Client: The residue that stands out at this site is a histidine on a helix of leucine-responsive regulatory protein, a bacterial transcription regulator. Beside that helix runs a strand that mixes greasy and polar side chains. I want to learn what a small binder needs there, one variant at a time.
Target sequence: MIQIDSIDRAIVNALQENGRLTNAELAAGVNLSPSACLRRVRLLEESGLIQKTVALLDPQLAGVPGTAYVFVTLEGQGRAALDAFERAIRHVPEITECYLLAGQHDYLMRVVYHDSSDLERLHTEILTPLPGVVRVQSTLTLRTVKRTTKLPV
Starting binder sequence: RRRATYSFVLEGLFSPDEAEKALEFLEDFFPKYPSESFERAYEEAAAKLAEARERGEEVRLRMTVTRQ

Modelled complex:
Amino acid sequence: MIQIDSIDRAIVNALQENGRLTNAELAAGVNLSPSACLRRVRLLEESGLIQKTVALLDPQLAGVPGTAYVFVTLEGQGRAALDAFERAIRHVPEITECYLLAGQHDYLMRVVYHDSSDLERLHTEILTPLPGVVRVQSTLTLRTVKRTTKLPV
Amino acid sequence: RRRATYSFVLEGLFSPDEAEKALEFLEDFFPKYPSESFERAYEEAAAKLAEARERGEEVRLRMTVTRQ
């Protein structure tokens, strides 16, 4: 576990809100000299707490306004079966998250889509043919209540 | 594979507008030749929605539709 002080918390919270802050803006916001701020940011990046900076897109403007959560069951649980499935899903851009589960289903996936016909295509042409898949159970999201990339620190 | 199945789950407590949108999506999602079990589940959910709208209430749905 990484221990960070209150200044480091302020830095990462500011960057989680706006990753395009210049070092000068960040330093001013947390009451540090620019050089002291830069040093702290470099340490936070080196530690791996700050992994990377990316742009977030509006899903509707990007053409994938729909989100479904998809539970998958594989025929087998052996390492080879899991590896084959996991390799295949890495090449599917519509699958934005995939987690191995410790429950009745093997994986939970987050799948983005354009409309109902696109989701049907995804199920029949992409998801059910994935290696080892025997069942796919999907649920529709109706509206987004909260979605954030921020972690509480 | 040809033995893989997929299903769609609609379960929870919904406003009438939410339920209507979800049912319309399911009707569009499953093609024009749905199974008798799908049609029965859809008709039951639509009836529940109609009653809930008349009473100004939310509707509880529990619906699973499966296709191979």
Before we begin, how firm is the evidence?

Consultant: Structures and outcomes alike are computed, not measured: each effect on binding is inferred from how a structure prediction model scores the interface. The histidine is the target's H123. Its helix also presents S116, L119, E120 and T124, and the neighbouring strand runs from V134 to L140. The model does not place the starting binder reliably, so its contacts are unknown. That binder is the first baseline, and the baseline moves only when a variant is predicted to beat it.

Client: Give me a call on R1S + S7K + V9A: keep, cut, or indifferent?

Consultant: Cut; predicted binding worsens, and the baseline stays as it was. R1 is in the binder's leading loop, while S7 and V9 are on its first strand. S7K swaps a small polar side chain for a long charged one, and V9A trims a greasy one. Neither the baseline nor this variant has a dependable placement, so the contacts cannot explain the drop or say which edit matters.

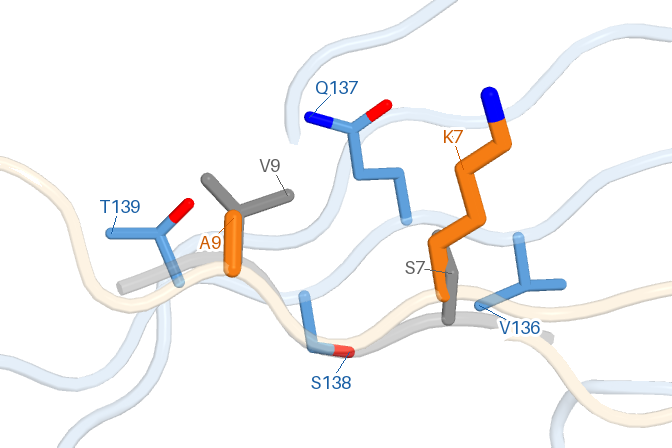
S7K + V9A near the target's V136, Q137, S138 and T139, with old side chains gray, new ones orange and the target's residues blue. Each close-up shows one of several predicted models, with close polar atoms joined by dashes; only those that persist from model to model count as bonds in the text.

Client: Could you please describe how the F25I + F29I variant fares against the target compared with the running best?

Consultant: It is predicted to fare better, so both edits are carried forward. They sit on the binder's first helix, and the model now settles on a placement. I25 rests against the target's L140, and I29 against S116, L119 and E120. A plausible reason is size: isoleucine is greasy like phenylalanine but less bulky, which may suit this leucine-lined surface. The two edits came together, so their shares are unknown.

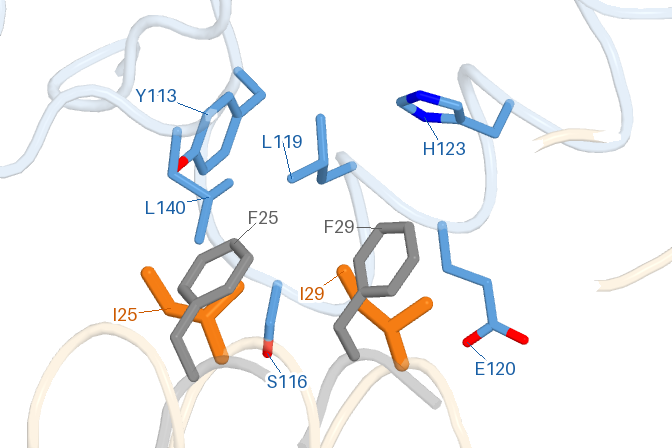
F25I + F29I beside the target's Y113, S116, L119, E120, H123 and L140.

Client: Could you be kind and say whether after F8Y + K21F + I25A + I29L the binder attaches to the target better than before?

Consultant: No, it is predicted to attach far less well, and the baseline holds. In the baseline, F8 on strand 1 touches the target's L119, H123, S138 and L140. On helix 1, the K21 side chain hydrogen-bonds to the backbone of L142, I25 meets L140, and I29 covers S116, L119 and E120. The variant loses its reliable placement, so its new contacts are unknown. One likely factor is that K21F cannot make the lysine's side-chain hydrogen bond, but four edits changed at once.

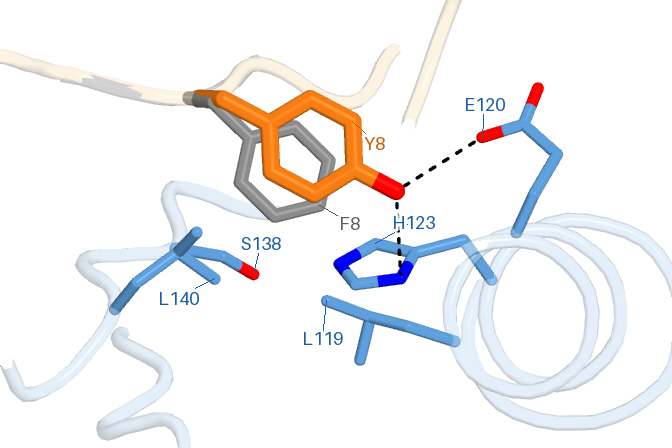
F8Y beside the target's L119, E120, H123, S138 and L140.

Client: Rate F8I + P31G + E51A as positive, negative, or null for affinity.

Consultant: Positive, most likely, on the model's reading; all three edits join the baseline. At strand position 8, the phenylalanine reaches the target's L119, H123, S138 and L140, whereas I8 is left with L140 alone. P31, at the end of helix 1, and E51, on helix 2, have no lasting contact with the target before or after. Fewer listed contacts alongside a better prediction means the contacts do not explain this gain, and no single edit can claim it.

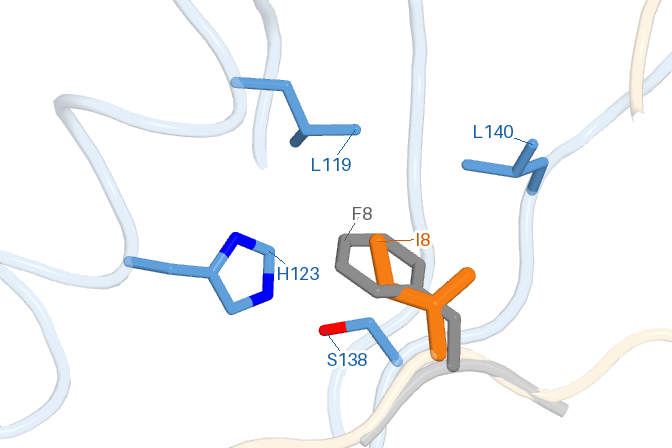
F8I beside the target's L119, H123, S138 and L140.

Client: Consider Y6G + V9A + I29V. Does it raise, lower, or preserve binding to the target?

Consultant: Lowers it, by a wide margin in the prediction; none of the edits is kept. On the baseline's first strand, Y6 lies against the target's H123, T124, T128 and V136. V9 touches Q137 and forms a backbone-to-backbone hydrogen bond with S138. I29, on the helix, covers S116, L119 and E120. None of this can be traced in the variant, whose placement is unreliable. Y6G probably hurts by removing the entire aromatic side chain, though the other two edits also shrink greasy residues.

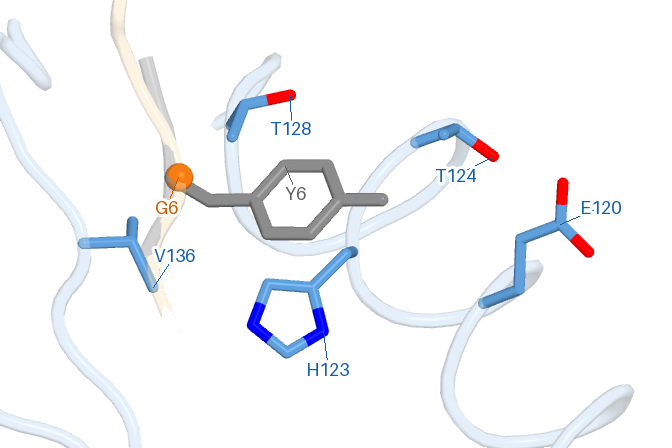
Y6G beside the target's E120, H123, T124, T128 and V136.

Client: Give me a call on A4V + Y6F + S7L + I29A: keep, cut, or indifferent?

Consultant: Cut; predicted binding worsens sharply, and the baseline is unchanged. A4, in the loop before strand 1, nestles against the target's T128, V133 and V134. Y6 covers H123, T124, T128 and V136, while S7 pairs backbone to backbone with V136 and S138. I29 sits on S116, L119 and E120. The variant has no trustworthy placement. I29A likely leaves too little side chain to cover that helix, but the bundle does not isolate it.

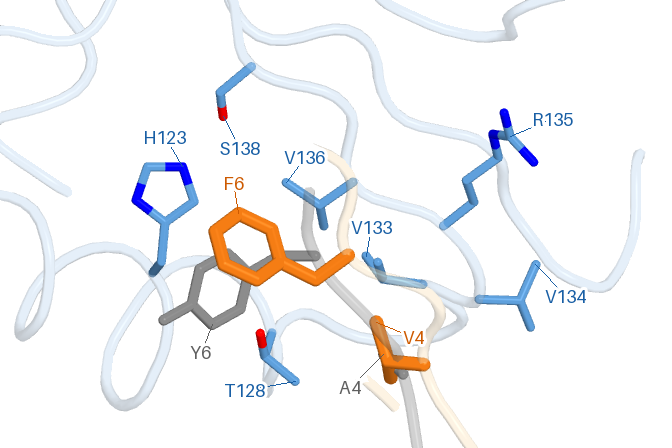
A4V + Y6F beside the target's H123, T128, V133, V134, R135, V136 and S138.

Client: Could you please describe how the Y6T + S7T + I29L + R67K variant fares against the target compared with the running best?

Consultant: It is expected to fare far worse, so nothing carries over. The baseline has Y6 against the target's H123, T124, T128 and V136, S7 in backbone hydrogen bonds with V136 and S138, and I29 on S116, L119 and E120. R67, in the binder's closing loop, forms a salt bridge with E120. The variant's own contacts cannot be read with confidence. Y6T gives up the aromatic ring, a probable cost. R67K at least keeps the positive charge, but its separate effect is unknown.

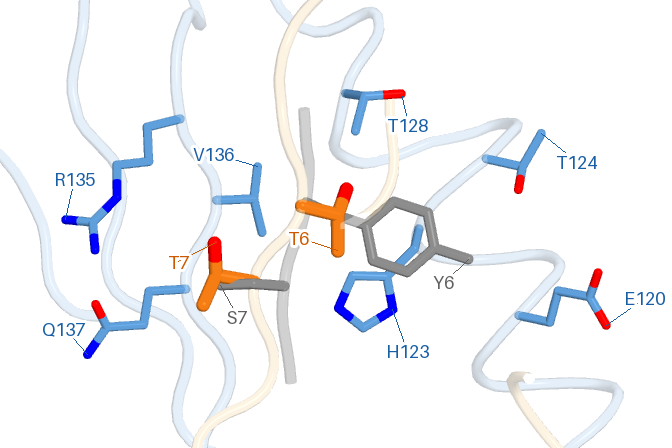
Y6T + S7T beside the target's E120, H123, T124, T128, R135, V136 and Q137.

Client: Could you be kind and say whether after T5S + A46Q + A51E the binder attaches to the target better than before?

Consultant: No, about as before, according to the model, and the baseline is left alone. Position 5 is on strand 1, and its backbone hydrogen-bonds with the backbones of the target's V134 and V136 whether it is threonine or serine. Positions 46 and 51, on helix 2, have no steady target contact in either version. The flat result fits that picture: the backbone makes the listed bonds at position 5, so a modest side-chain change there may matter little.

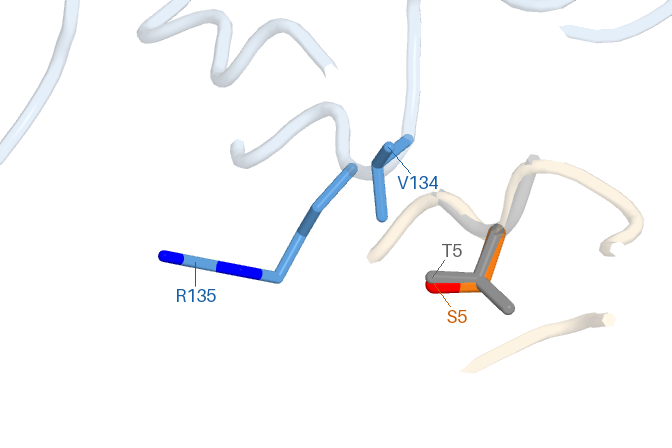
T5S beside the target's V134 and R135.

Client: Rate A4V + I25Y + D28I as positive, negative, or null for affinity.

Consultant: Negative, most likely, and strongly so in the prediction; the baseline stands. A4 touches the target's T128, V133 and V134, and I25 touches L140. D28, on helix 1, both contacts S116 and hydrogen-bonds to it. The variant is not placed reliably, so what replaces these contacts is unknown. D28I swaps a charged, hydrogen-bonding side chain for a greasy one, which probably costs the link to S116. The other two edits may contribute as well.

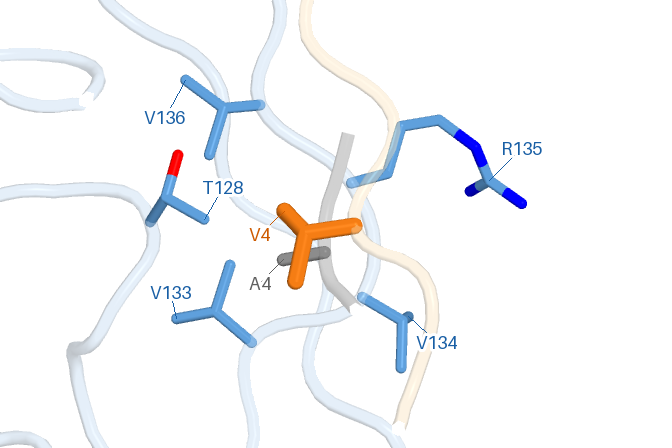
A4V beside the target's T128, V133, V134, R135 and V136.

Client: Consider T5S + A22G + E24Q + E39K. Does it raise, lower, or preserve binding to the target?

Consultant: Raises it, the model predicts, and all four edits enter the baseline. S5 keeps the backbone hydrogen bonds with the target's V134 and V136. On helix 1, position 22 only grazes L140 and L142, as alanine or as glycine. Position 24, also on helix 1, and position 39, on helix 2, make no lasting contact with the target. With the listed contacts unchanged, they do not explain the improvement. T5S also appeared in the flat variant, but neither bundle isolates it.

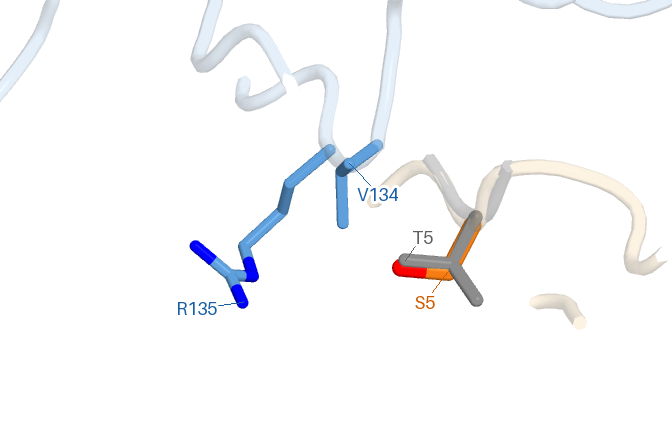
T5S, here joined by A22G + E24Q + E39K, beside the target's V134 and R135.

Client: Give me a call on S5T + Y6F + I29F: keep, cut, or indifferent?

Consultant: Cut; predicted binding worsens severely, and the baseline keeps S5, Y6 and I29. This time the variant's contacts can be read. T5 retains both backbone hydrogen bonds, and F6 touches the same target residues as Y6: H123, T124, T128 and V136. F29 keeps L119 and E120 and gains H123, but loses S116. Elsewhere, the binder's E18 no longer touches L142. The bulky ring at position 29 may fit less well than isoleucine, though Y6F also removes a hydroxyl.

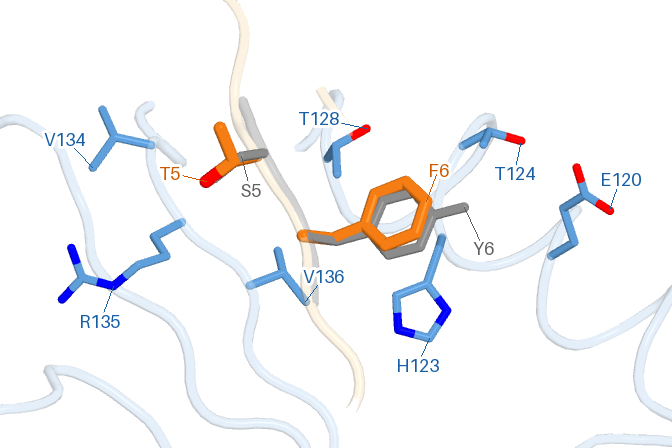
S5T + Y6F beside the target's E120, H123, T124, T128, V134, R135 and V136.

Client: Could you please describe how the A4E + I8T + K21M + D28G variant fares against the target compared with the running best?

Consultant: It is predicted to fare far worse, and no edit is adopted. The baseline has A4 against the target's T128, V133 and V134, and I8 against L140. The K21 side chain hydrogen-bonds to the backbone of L142, and D28 bonds to S116. The variant's placement is too uncertain to show any of them. K21M and D28G both remove side chains that can hydrogen-bond, which is a likely part of the loss, but the four effects cannot be separated.

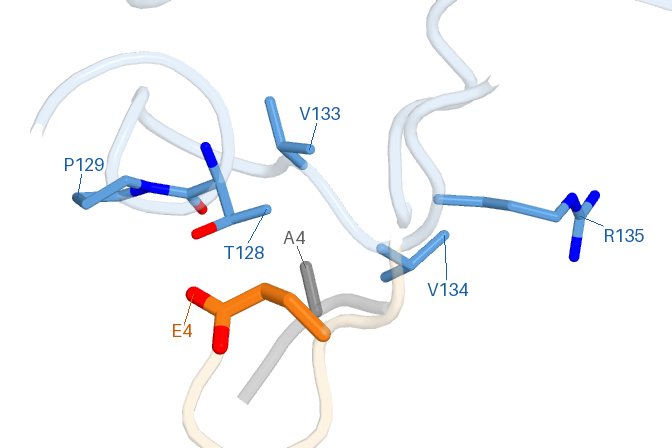
A4E beside the target's T128, P129, V133, V134 and R135.

Client: Could you be kind and say whether after Y6F + D28Y + I29R the binder attaches to the target better than before?

Consultant: No, much less well by the prediction, so the baseline remains. F6 reproduces Y6's contacts with the target's H123, T124, T128 and V136. Y28 touches S116, S117 and E120 but lacks the hydrogen bond D28 made to S116. R29 has no steady target contact, where I29 covered S116, L119 and E120. K21 also loses its hydrogen bond to L142's backbone. The plainest suspect is I29R, which puts a charged side chain where a greasy one met L119.

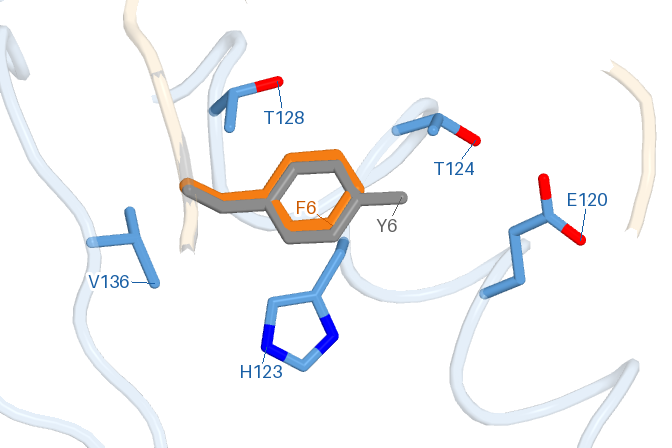
Y6F beside the target's E120, H123, T124, T128 and V136.

Client: Rate S7H + E18W + K21Q as positive, negative, or null for affinity.

Consultant: Negative, most likely, with a large predicted drop; the baseline does not move. H7 keeps the backbone hydrogen bonds with the target's V136 and S138, and adds contacts with R135 and Q137, including a hydrogen bond to Q137. V9 gains a backbone bond with L140. On helix 1, W18 still touches L142 and R143 but loses E18's salt bridge with R143, while Q21 only skims L142 and loses K21's hydrogen bond. Losing the charge pairing at position 18 may outweigh the gains.

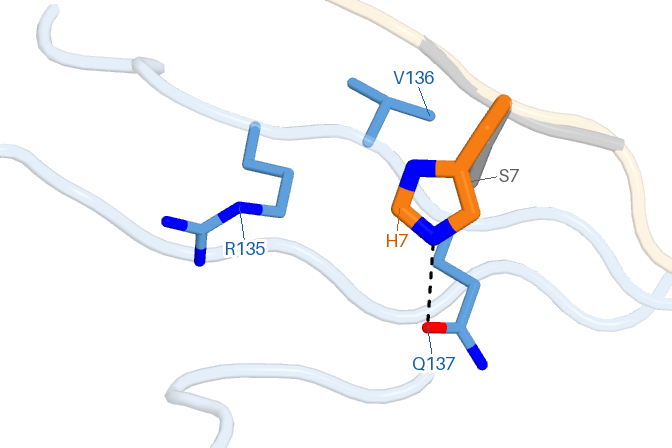
S7H beside the target's R135, V136 and Q137.

Client: Consider A4V + I25F + I29V. Does it raise, lower, or preserve binding to the target?

Consultant: Lowers it, and the predicted fall is large; the baseline is retained. V4 holds the same target contacts as A4: T128, V133 and V134. F25 reaches beyond L140 to Y113, S116 and L119. V29 keeps S116 and E120 but loses L119. Elsewhere, S5 drops its backbone hydrogen bond with V134, and D28 no longer rests against S116. The shorter valine at position 29 may cover the target's helix less fully, yet the extra contacts from F25 show that contact number alone does not settle the outcome.

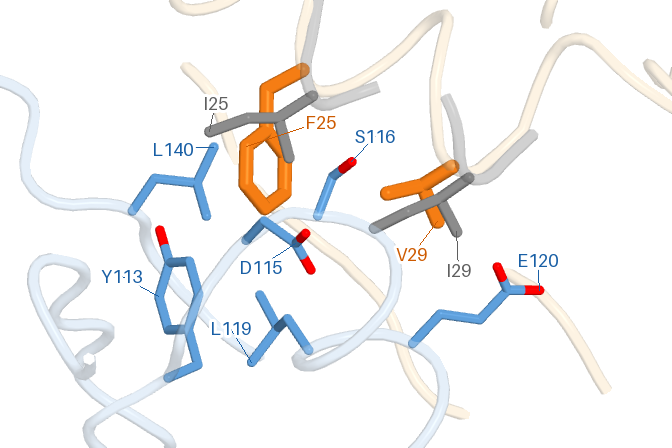
I25F + I29V beside the target's Y113, D115, S116, L119, E120 and L140.

Client: Give me a call on S5W + D28T + I29N: keep, cut, or indifferent?

Consultant: Cut; predicted binding worsens greatly, and the baseline is untouched. Even as tryptophan, position 5 keeps its backbone hydrogen bonds with the target's V134 and V136. T28 still touches S116 but loses D28's hydrogen bond to it. The N29 side chain hydrogen-bonds to the backbone of E120, but its contacts with S116 and L119 are gone. K21's bond to L142 disappears too. A polar side chain at position 29 is probably a poor match for L119, though the large S5W edit clouds the reading.

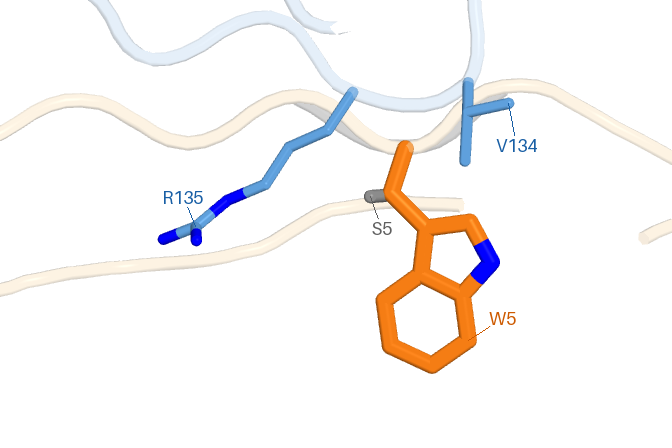
S5W beside the target's V134 and R135.

Client: Could you please describe how the D17E + Y33E + V65P variant fares against the target compared with the running best?

Consultant: It is predicted to fare better, and all three edits join the baseline. E17 is on helix 1, while E33 and P65 are in loops. None of these positions has a steady target contact before or after. What does appear is a salt bridge between the binder's K32, next door to position 33, and the target's E120. That pairing of opposite charges may help, but the contacts do not show which edit, if any, brings it about.

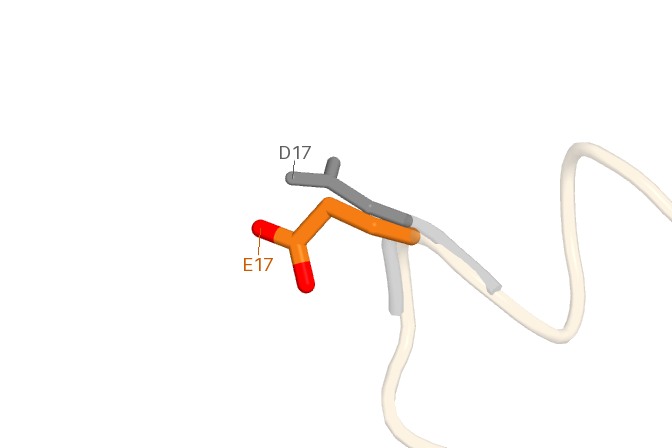
D17E, with no target residue close enough to be drawn.

Client: Could you be kind and say whether after A4D + I25A + D28P the binder attaches to the target better than before?

Consultant: No, far less well in the model's estimate, so the baseline survives intact. There, A4 touches the target's T128, V133 and V134, I25 meets L140, and D28 contacts and hydrogen-bonds to S116. The variant has no dependable placement to compare. I25A likely leaves too small a greasy surface for L140, while A4D adds a charge near two valines and D28P removes a hydrogen-bonding side chain. Their separate costs are unknown.

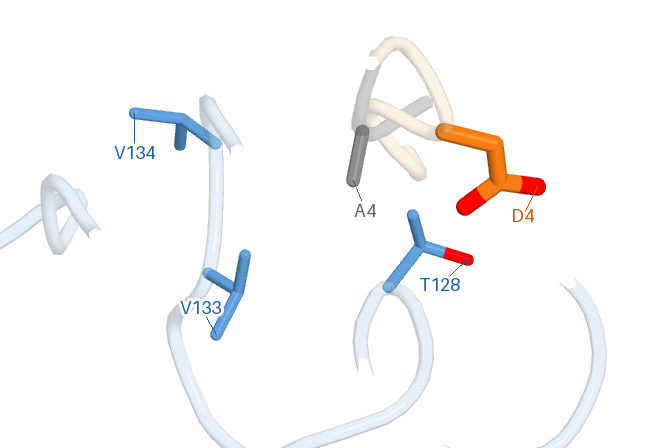
A4D beside the target's T128, V133 and V134.

Client: Which design is the overall best, and how does it compare with the start?

Consultant: It is the baseline that took in D17E + Y33E + V65P, on top of the edits carried forward earlier. It is predicted to bind far better than the starting binder, and the model places its interface with confidence.
Final binder sequence: RRRASYSIVLEGLFSPEEAEKGLQILEDIFGKEPSESFKRAYEEAAAKLAAARERGEEVRLRMTPTRQ

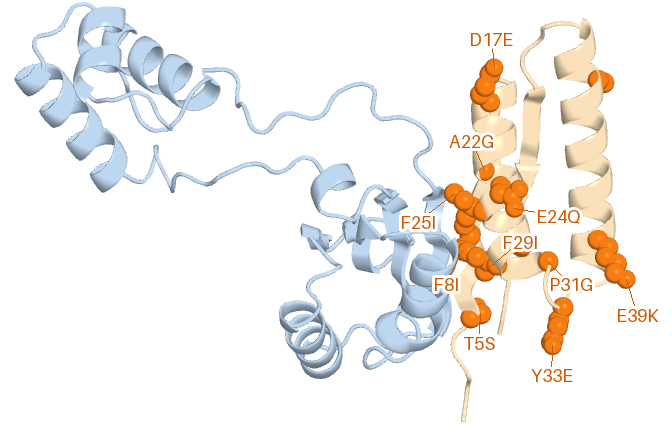
The whole final complex, with the target pale blue, the binder pale orange, and the side chains that differ from the start shown as orange spheres.

Client: So what does this target want from a binder?

Consultant: The predictions favor a first strand that pairs with the target's strand. The backbones of S5, S7 and V9 bond with V134, V136 and S138. Position 5 keeps those bonds as threonine, serine or tryptophan, so its side chain seems secondary for them, though not proven irrelevant to binding.

Around that strand, they favor small A4 by T128, V133 and V134, and aromatic Y6 over H123, T124, T128 and V136. Phenylalanine can copy Y6's contacts, but it was only tried alongside changes at I29, so the value of the hydroxyl is open. Isoleucine is favored at position 8, where it meets L119, H123 and L140 in the final design.

On helix 1, they favor isoleucine at 25, against L140, and at 29, against S116, L119 and E120. At 29, every replacement of isoleucine (leucine, valine, alanine, phenylalanine, arginine, asparagine) came in a variant predicted far worse. D28 suits S116 as a hydrogen-bonding partner, and K21 suits the backbone of L142. Charges should be complementary: E18 toward R143, K32 and R67 toward E120.

What to avoid, then, is polar, charged or undersized side chains at 25 and 29, loss of the ring at 6, and loss of the polar groups at 21 and 28. Most of these lessons come from edits made together, so treat each as a preference to test singly, not a rule.